Scientist: How does an antibody hold a surface where exposed hydrophobic side chains lie among both positive and negative charges? That is the problem at this site on a bacterial ubiquitin-like domain-containing protein.

The target sequence is: MSQDNKSPGENSGKDHNDDDVVLEIATPNGVFRGTFDKNEKVEKVIKEVVKDRDLAEGDAFELYYGDVHLEPVNRPLVSFGLKKGRYKLTLVATGSGV

The starting antibody Fv is: VH: QVQLQESGPGLVKPSETLSLTCTVSGFSISPAIIHWVRQAPGKGLEWLGVIFGIGLSAYNTPFTSRLTISVDTSKNQFSLKLSSVTAADTAVYYCARQEDLALDHWGQGTLVTVSS VL: EIVLTQSPDFQSVTPKEKVTITCRASQSVLDFLHWYQQKPDQSPKLLIKHASTLESGIPSRFSGSGSGTDFTLTINSLEAEDAATYYCQQLINLRSTFGQGTKLEIK

Predicted starting complex, target first:
Amino acid sequence: MSQDNKSPGENSGKDHNDDDVVLEIATPNGVFRGTFDKNEKVEKVIKEVVKDRDLAEGDAFELYYGDVHLEPVNRPLVSFGLKKGRYKLTLVATGSGV
Amino acid sequence: QVQLQESGPGLVKPSETLSLTCTVSGFSISPAIIHWVRQAPGKGLEWLGVIFGIGLSAYNTPFTSRLTISVDTSKNQFSLKLSSVTAADTAVYYCARQEDLALDHWGQGTLVTVSS
Amino acid sequence: EIVLTQSPDFQSVTPKEKVTITCRASQSVLDFLHWYQQKPDQSPKLLIKHASTLESGIPSRFSGSGSGTDFTLTINSLEAEDAATYYCQQLINLRSTFGQGTKLEIK
């Protein structure tokens, strides 16, 4: 995961991770682990997981926290209560996107 | 100054519907995750369900047919309804906030007694 | 469904002693295991999150360890105020469960 520094000015402290969301995501092709900003959109998370796990890019995927479908995908992680912390999610293939 | 406060009728007759509210303050409701937990007198903690501030919810399996959890963002309130109650539903009912995957703040609880 | 089994159910202890409480999960919960203290007529209070992380404001005599299926809460040098019931809780996928509780009393 490349480091994206958007703070005004610069990094003022290395122990500030209030915006960090650590995700462990079960996928059809193994487990993804990564860190995201809480303002990151669900759709971007799905895109990164699909790329990292070498999943079929033409397929449709849905992201779940337990049995709760995280939708709509244009909303940030924080809007689903996913903020500072570590979470276990599931990425489910729902069909070919054609 | 995170606060959660349960309120409800205290006494409910068998076969009726138990209705509770959890009024919250000191945090944004939209990104919140709230759990409902109950405790029968002298017994342990029993998880009932969870709701997101945006209205998505999940229920403990035995309660799926009787339990409804909802949110009213304009009132900063989460609500629980449990239908067809029996004496086995007598308990202290808690709402609790999920933060960093743990329940970091709990309401004071409200006792509901199911009795004729 | 993930069942959490605590041991012991009850323990009578002397102040200053070391107390160990265990929690065993029926399947792996990774480190998504949390400990709560509940005193009589009070709400539960979070002590330890993620198996081993002490919550802010909790005395350092409390510690937690474990991962997967086997977890331990330790109270190093018990104080009289620690008389309470202790619960473990898993929250790996929103559908939480609690252990049955361990009641500690002071001799």

Colleague: The structures and binding changes here all come from computer prediction, not from laboratory measurement. HC and LC mark the antibody's heavy and light chains, and numbering is sequential along each chain. Each variant is compared with the parent, meaning the best design so far.

Scientist: What does LC L30D do, in CDR-L1?

Colleague: Predicted binding is much stronger, and this variant becomes the parent. Leucine rests against target K88, whereas aspartate forms a salt bridge with it. The new carboxylate also lies near target E24, but pairing with the lysine apparently outweighs that repulsion.

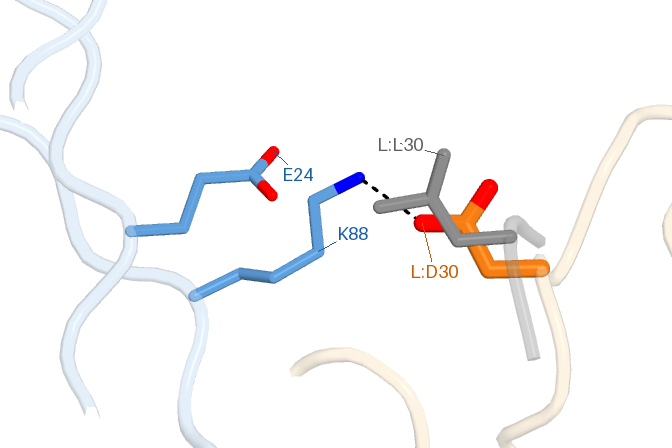
LC L30D is shown with target E24 and K88, with the old side chain gray, the new one orange and target residues blue. Only one of the repeated predictions is pictured each time, with dashes for its possible hydrogen bonds; the text counts only contacts that most of the models share.

Scientist: And HC L101T, in CDR-H3?

Colleague: It is predicted to stabilize the complex and is carried forward. Both side chains contact target Y87, so the differences lie nearby. HC D100 gains contact with target G85 and a hydrogen bond to the backbone of target R86, while LC F32 trades target R86 for Y87. The smaller threonine may let the loop settle closer to this strand.

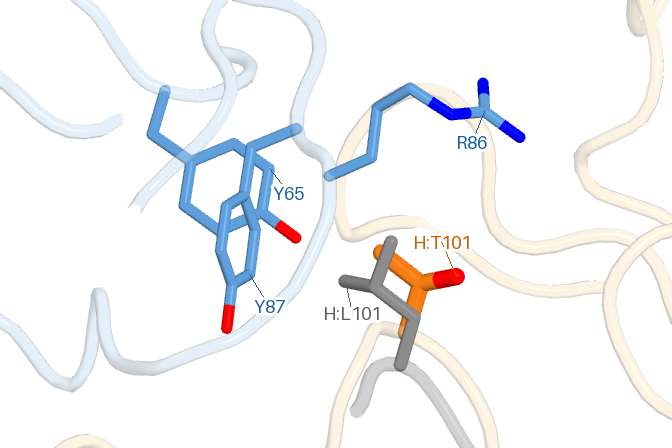
HC L101T is shown with target Y65, R86 and Y87.

Scientist: What about HC S30G, F52M and D100T together?

Colleague: Predicted binding is stronger, and all three join the parent. HC 30 only grazes target S79, as serine or glycine. In CDR-H2, methionine keeps the phenylalanine's hydrophobic contacts with target V68 and F80 but gives up Y65. HC T100 stays against target G85 without the aspartate's hydrogen bond to the R86 backbone. LC F32 returns from target Y87 to R86, and LC H50 loses a hydrogen bond to that arginine. These contacts don't explain the gain, and no single change can take the credit.

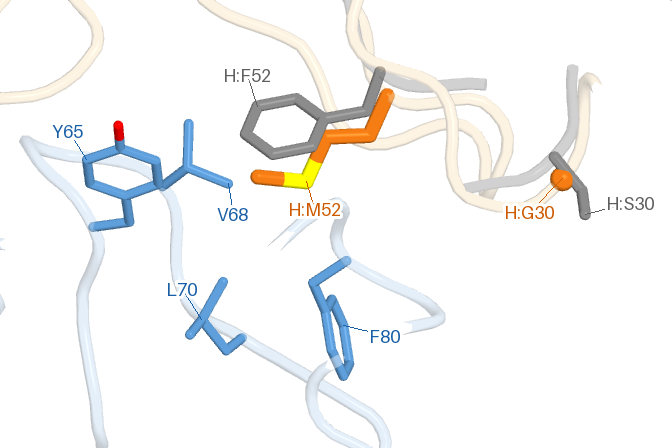
HC F52M and S30G are shown with target Y65, V68, L70 and F80.

Scientist: How does LC I92Y fare, in CDR-L3?

Colleague: Predicted binding is about the same, so the parent stays. Tyrosine lies against target K88 as isoleucine does. The neighboring LC N93 gains a hydrogen bond from its backbone to that of target G66, with no evident net benefit.

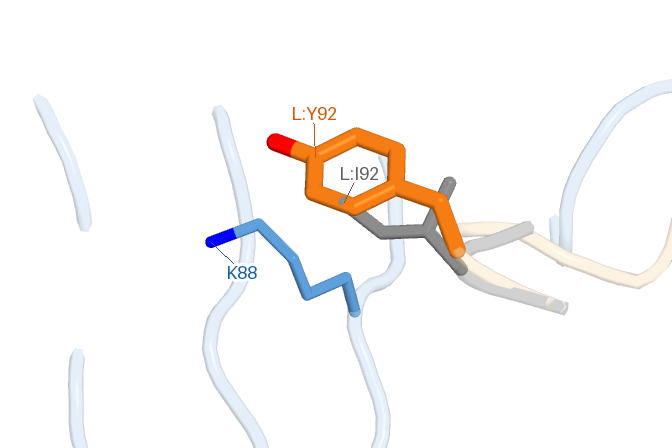
LC I92Y is shown with target K88.

Scientist: And HC S57D, in CDR-H2?

Colleague: The predicted stability of the complex hardly moves, and serine is kept. Either residue only brushes target V68, so the added charge probably has little to act on.

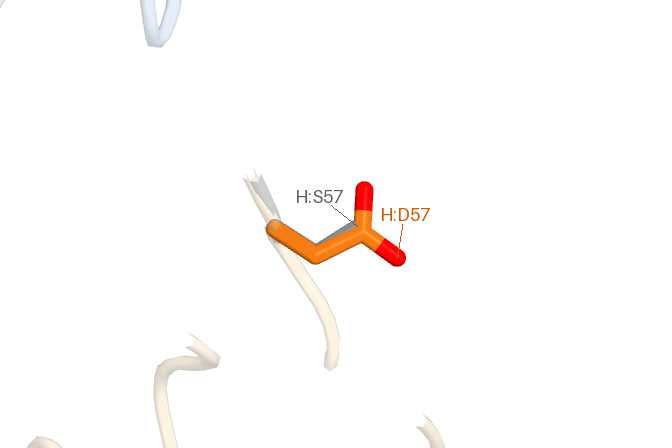
HC S57D is shown, with no target residue near enough to draw.

Scientist: What happens with HC P31D, in CDR-H1?

Colleague: Predicted binding is essentially unchanged, and proline remains. Aspartate keeps the contact with target V78, which suggests that this contact does not require the proline ring.

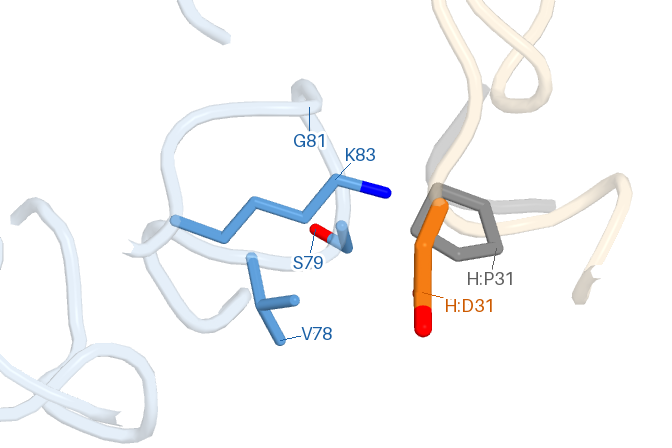
HC P31D is shown with target V78, S79, G81 and K83.

Scientist: Suppose HC P31M, HC T101Y and LC N93I come together?

Colleague: That combination is predicted to destabilize the complex greatly, and it is dropped. HC 31 still meets target V78, and LC 93 still meets target G66. HC T101 only skims target Y65, R86 and Y87 in this parent, while tyrosine presses against G85 and R86 and hydrogen-bonds to the R86 backbone. The loss isn't evident from those contacts. Bulk at HC 101 is a plausible suspect, since leucine also fares worse than threonine, but the three changes aren't separated.

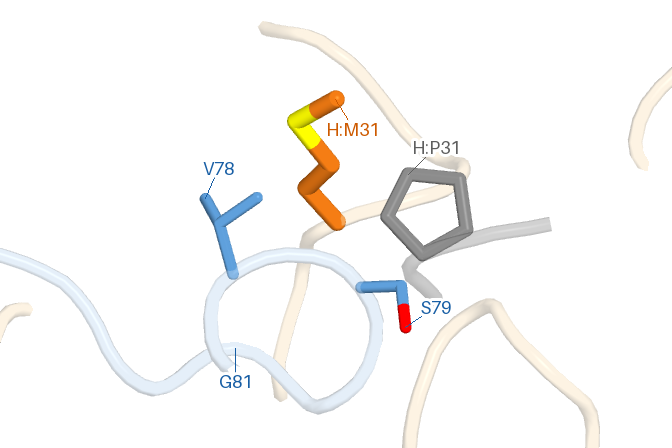
HC P31M is shown with target V78, S79 and G81.

Scientist: What about LC D31Y, in CDR-L1?

Colleague: Predicted binding is far weaker, so aspartate stays. In the parent it forms a salt bridge with target R86, which a neutral, bulky tyrosine cannot supply. Losing that pair is a likely cause, although the variant cannot be placed reliably on the target, leaving its contacts unknown.

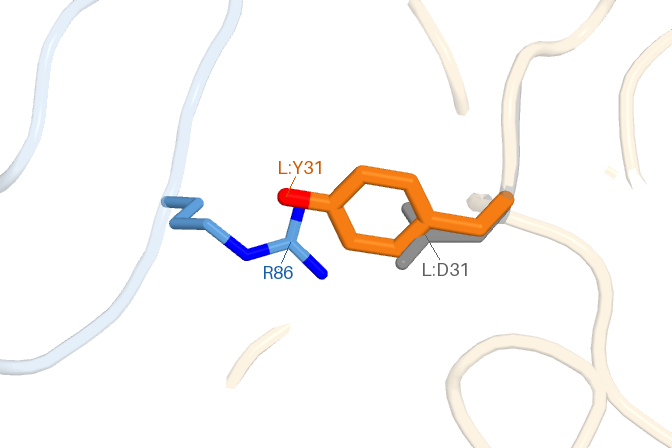
LC D31Y is laid onto the parent's pose, beside target R86.

Scientist: And next door, LC F32Y?

Colleague: It leaves predicted binding about level and is not retained. Both rings lie against target R86 and K88, whose long side chains offer good surfaces for an aromatic group. The hydroxyl adds a hydrogen bond to R86, perhaps only repaying the cost of taking it out of water.

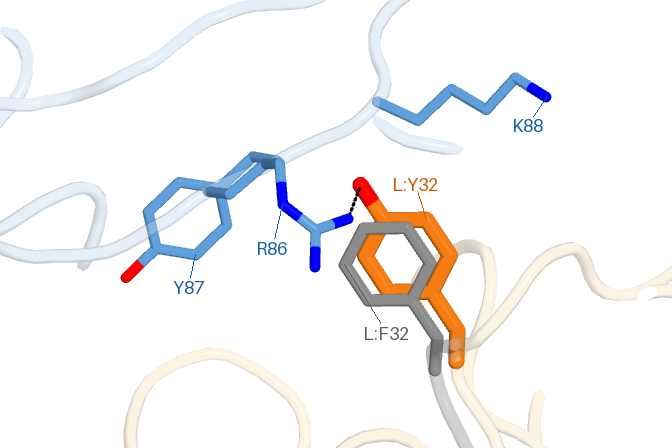
LC F32Y is shown with target R86, Y87 and K88.

Scientist: What does HC T100Y do, in CDR-H3?

Colleague: It is predicted to destabilize the complex severely, and threonine is kept. Threonine sits against target G85. With tyrosine, the antibody adopts a different pose, in which the new residue contacts target E24, A26 and K88 and hydrogen-bonds to E24. The ring may be too large for the close approach to the glycine.

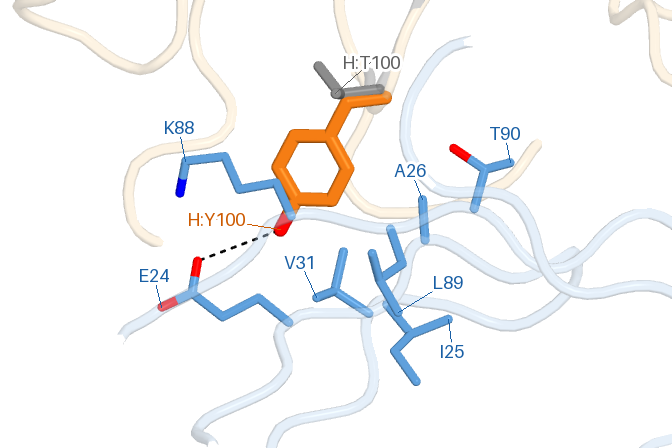
HC T100Y is shown with target E24, I25, A26, V31, K88, L89 and T90, with the parent laid onto the new pose.

Scientist: How about HC M52F, I54T and T100D as a set?

Colleague: Predicted binding is weaker, so the parent stands. Two of these restore earlier residues: HC F52 regains target Y65 alongside V68 and F80, and HC D100 regains its hydrogen bond to the target R86 backbone while keeping G85. LC F32 also picks up target Y87. In CDR-H2, however, HC I54 rests on target F80, and threonine gives that up for glancing contacts with R75 and S79. Losing this hydrophobic contact may matter, but the two reversals could also account for the result.

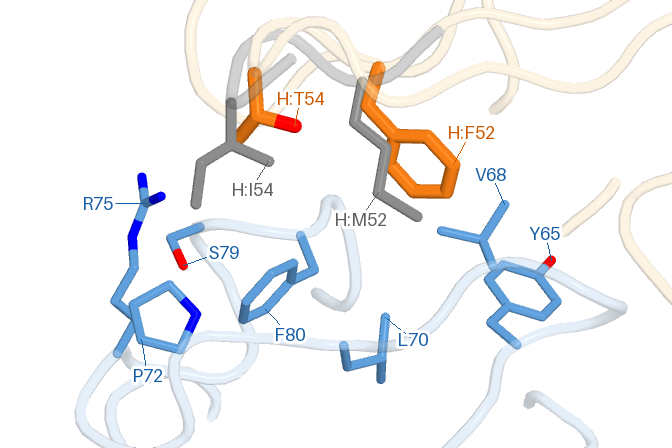
HC M52F and I54T are shown with target Y65, V68, L70, P72, R75, S79 and F80.

Scientist: And HC S57T?

Colleague: No appreciable change in binding is predicted, and serine stays. Even with an extra methyl group, the residue scarcely reaches target V68. As with aspartate, this fits a position at the edge of the interface.

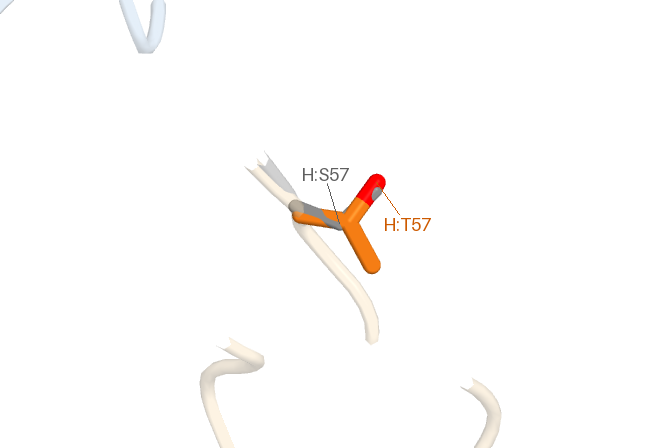
HC S57T is shown, with no target residue close enough to include.

Scientist: What comes of LC L94P, in CDR-L3?

Colleague: The change is predicted to destabilize the complex and is set aside. Leucine spans target Y65 and V68, whereas proline reaches only Y65. The shorter side chain probably leaves part of the hydrophobic patch uncovered, and its ring may also constrain the loop.

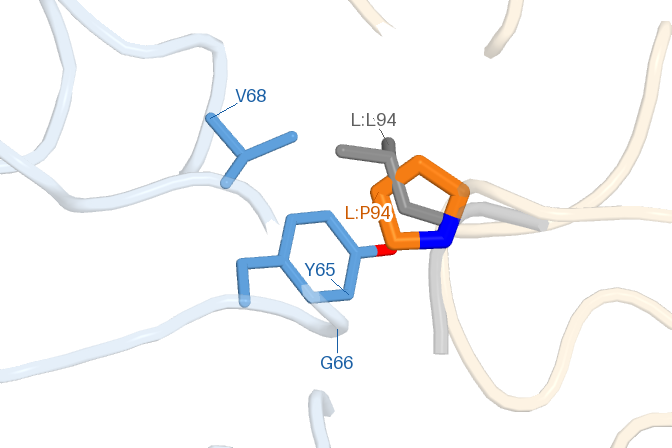
LC L94P is shown with target Y65, G66 and V68.

Scientist: What about HC T100E?

Colleague: Predicted binding is comparable to the parent's, so threonine remains. Glutamate exchanges the snug contact with target G85 for light ones with K84, G85 and Y87. Negative charge therefore seems acceptable here, and a flexible chain may bend aside where the tyrosine ring cannot.

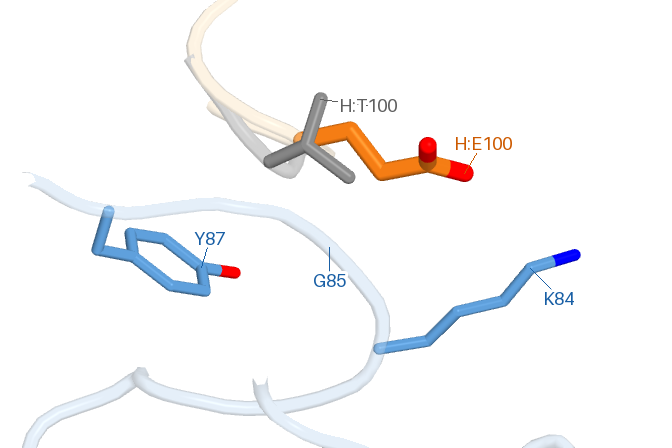
HC T100E is shown with target K84, G85 and Y87.

Scientist: And HC P31S?

Colleague: The complex is predicted to be about as stable, and proline is kept. Serine maintains the contact with target V78. The salt bridge between HC E99 and target K83 disappears, which suggests that this pair contributes little or that its loss is offset.

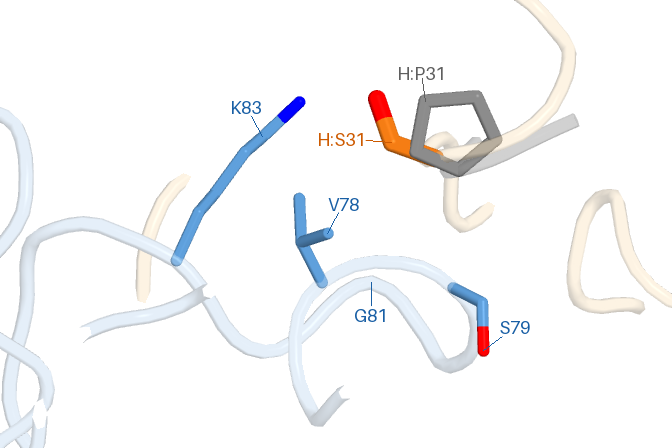
HC P31S is shown with target V78, S79, G81 and K83.

Scientist: Which design ranks highest overall?

Colleague: The one carrying LC L30D with HC S30G, F52M, D100T and L101T. Its predicted binding is much stronger than the starting design's, and its interface is modelled with confidence.

Its sequence is: VH: QVQLQESGPGLVKPSETLSLTCTVSGFSIGPAIIHWVRQAPGKGLEWLGVIMGIGLSAYNTPFTSRLTISVDTSKNQFSLKLSSVTAADTAVYYCARQETTALDHWGQGTLVTVSS VL: EIVLTQSPDFQSVTPKEKVTITCRASQSVDDFLHWYQQKPDQSPKLLIKHASTLESGIPSRFSGSGSGTDFTLTINSLEAEDAATYYCQQLINLRSTFGQGTKLEIK

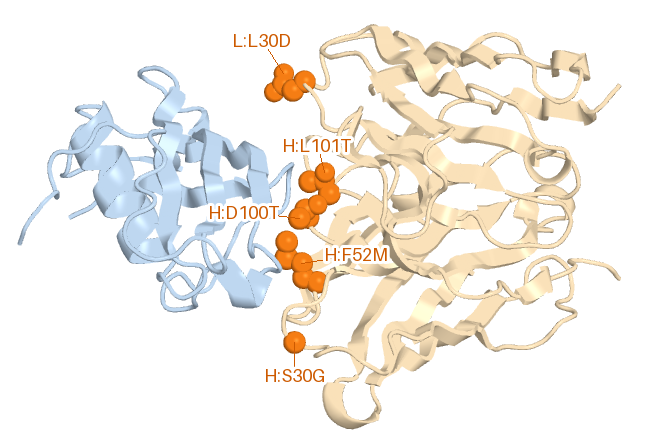
The whole final complex is shown with the target pale blue, the antibody pale orange and side chains that differ from the start as orange spheres.

Scientist: So what does this target want from a binder?

Colleague: Most clearly, the predictions favor acidic side chains facing its basic strand: LC D30 for target K88 and LC D31 for target R86, with an aromatic ring at LC 32 lying against both. They also favor nonpolar cover for the hydrophobic patch, with LC L94 across target Y65 and V68, and HC M52, I54 and L56 around target F80, though only LC 94 among those is changed alone. In CDR-H3, compact threonines suit HC 100 and 101, and glutamate is tolerated at 100.

The best design also pairs HC Q98 with target Y65 and LC R95 with target D67, but no variant probes them. HC 31, HC 57 and LC 92 accept the single changes tried without benefit. The predictions argue against removing the LC 31 carboxylate, putting proline at LC 94, and placing a large ring at HC 100 or possibly HC 101. They also show that an extra hydrogen bond alone is a poor reason to expect stronger binding.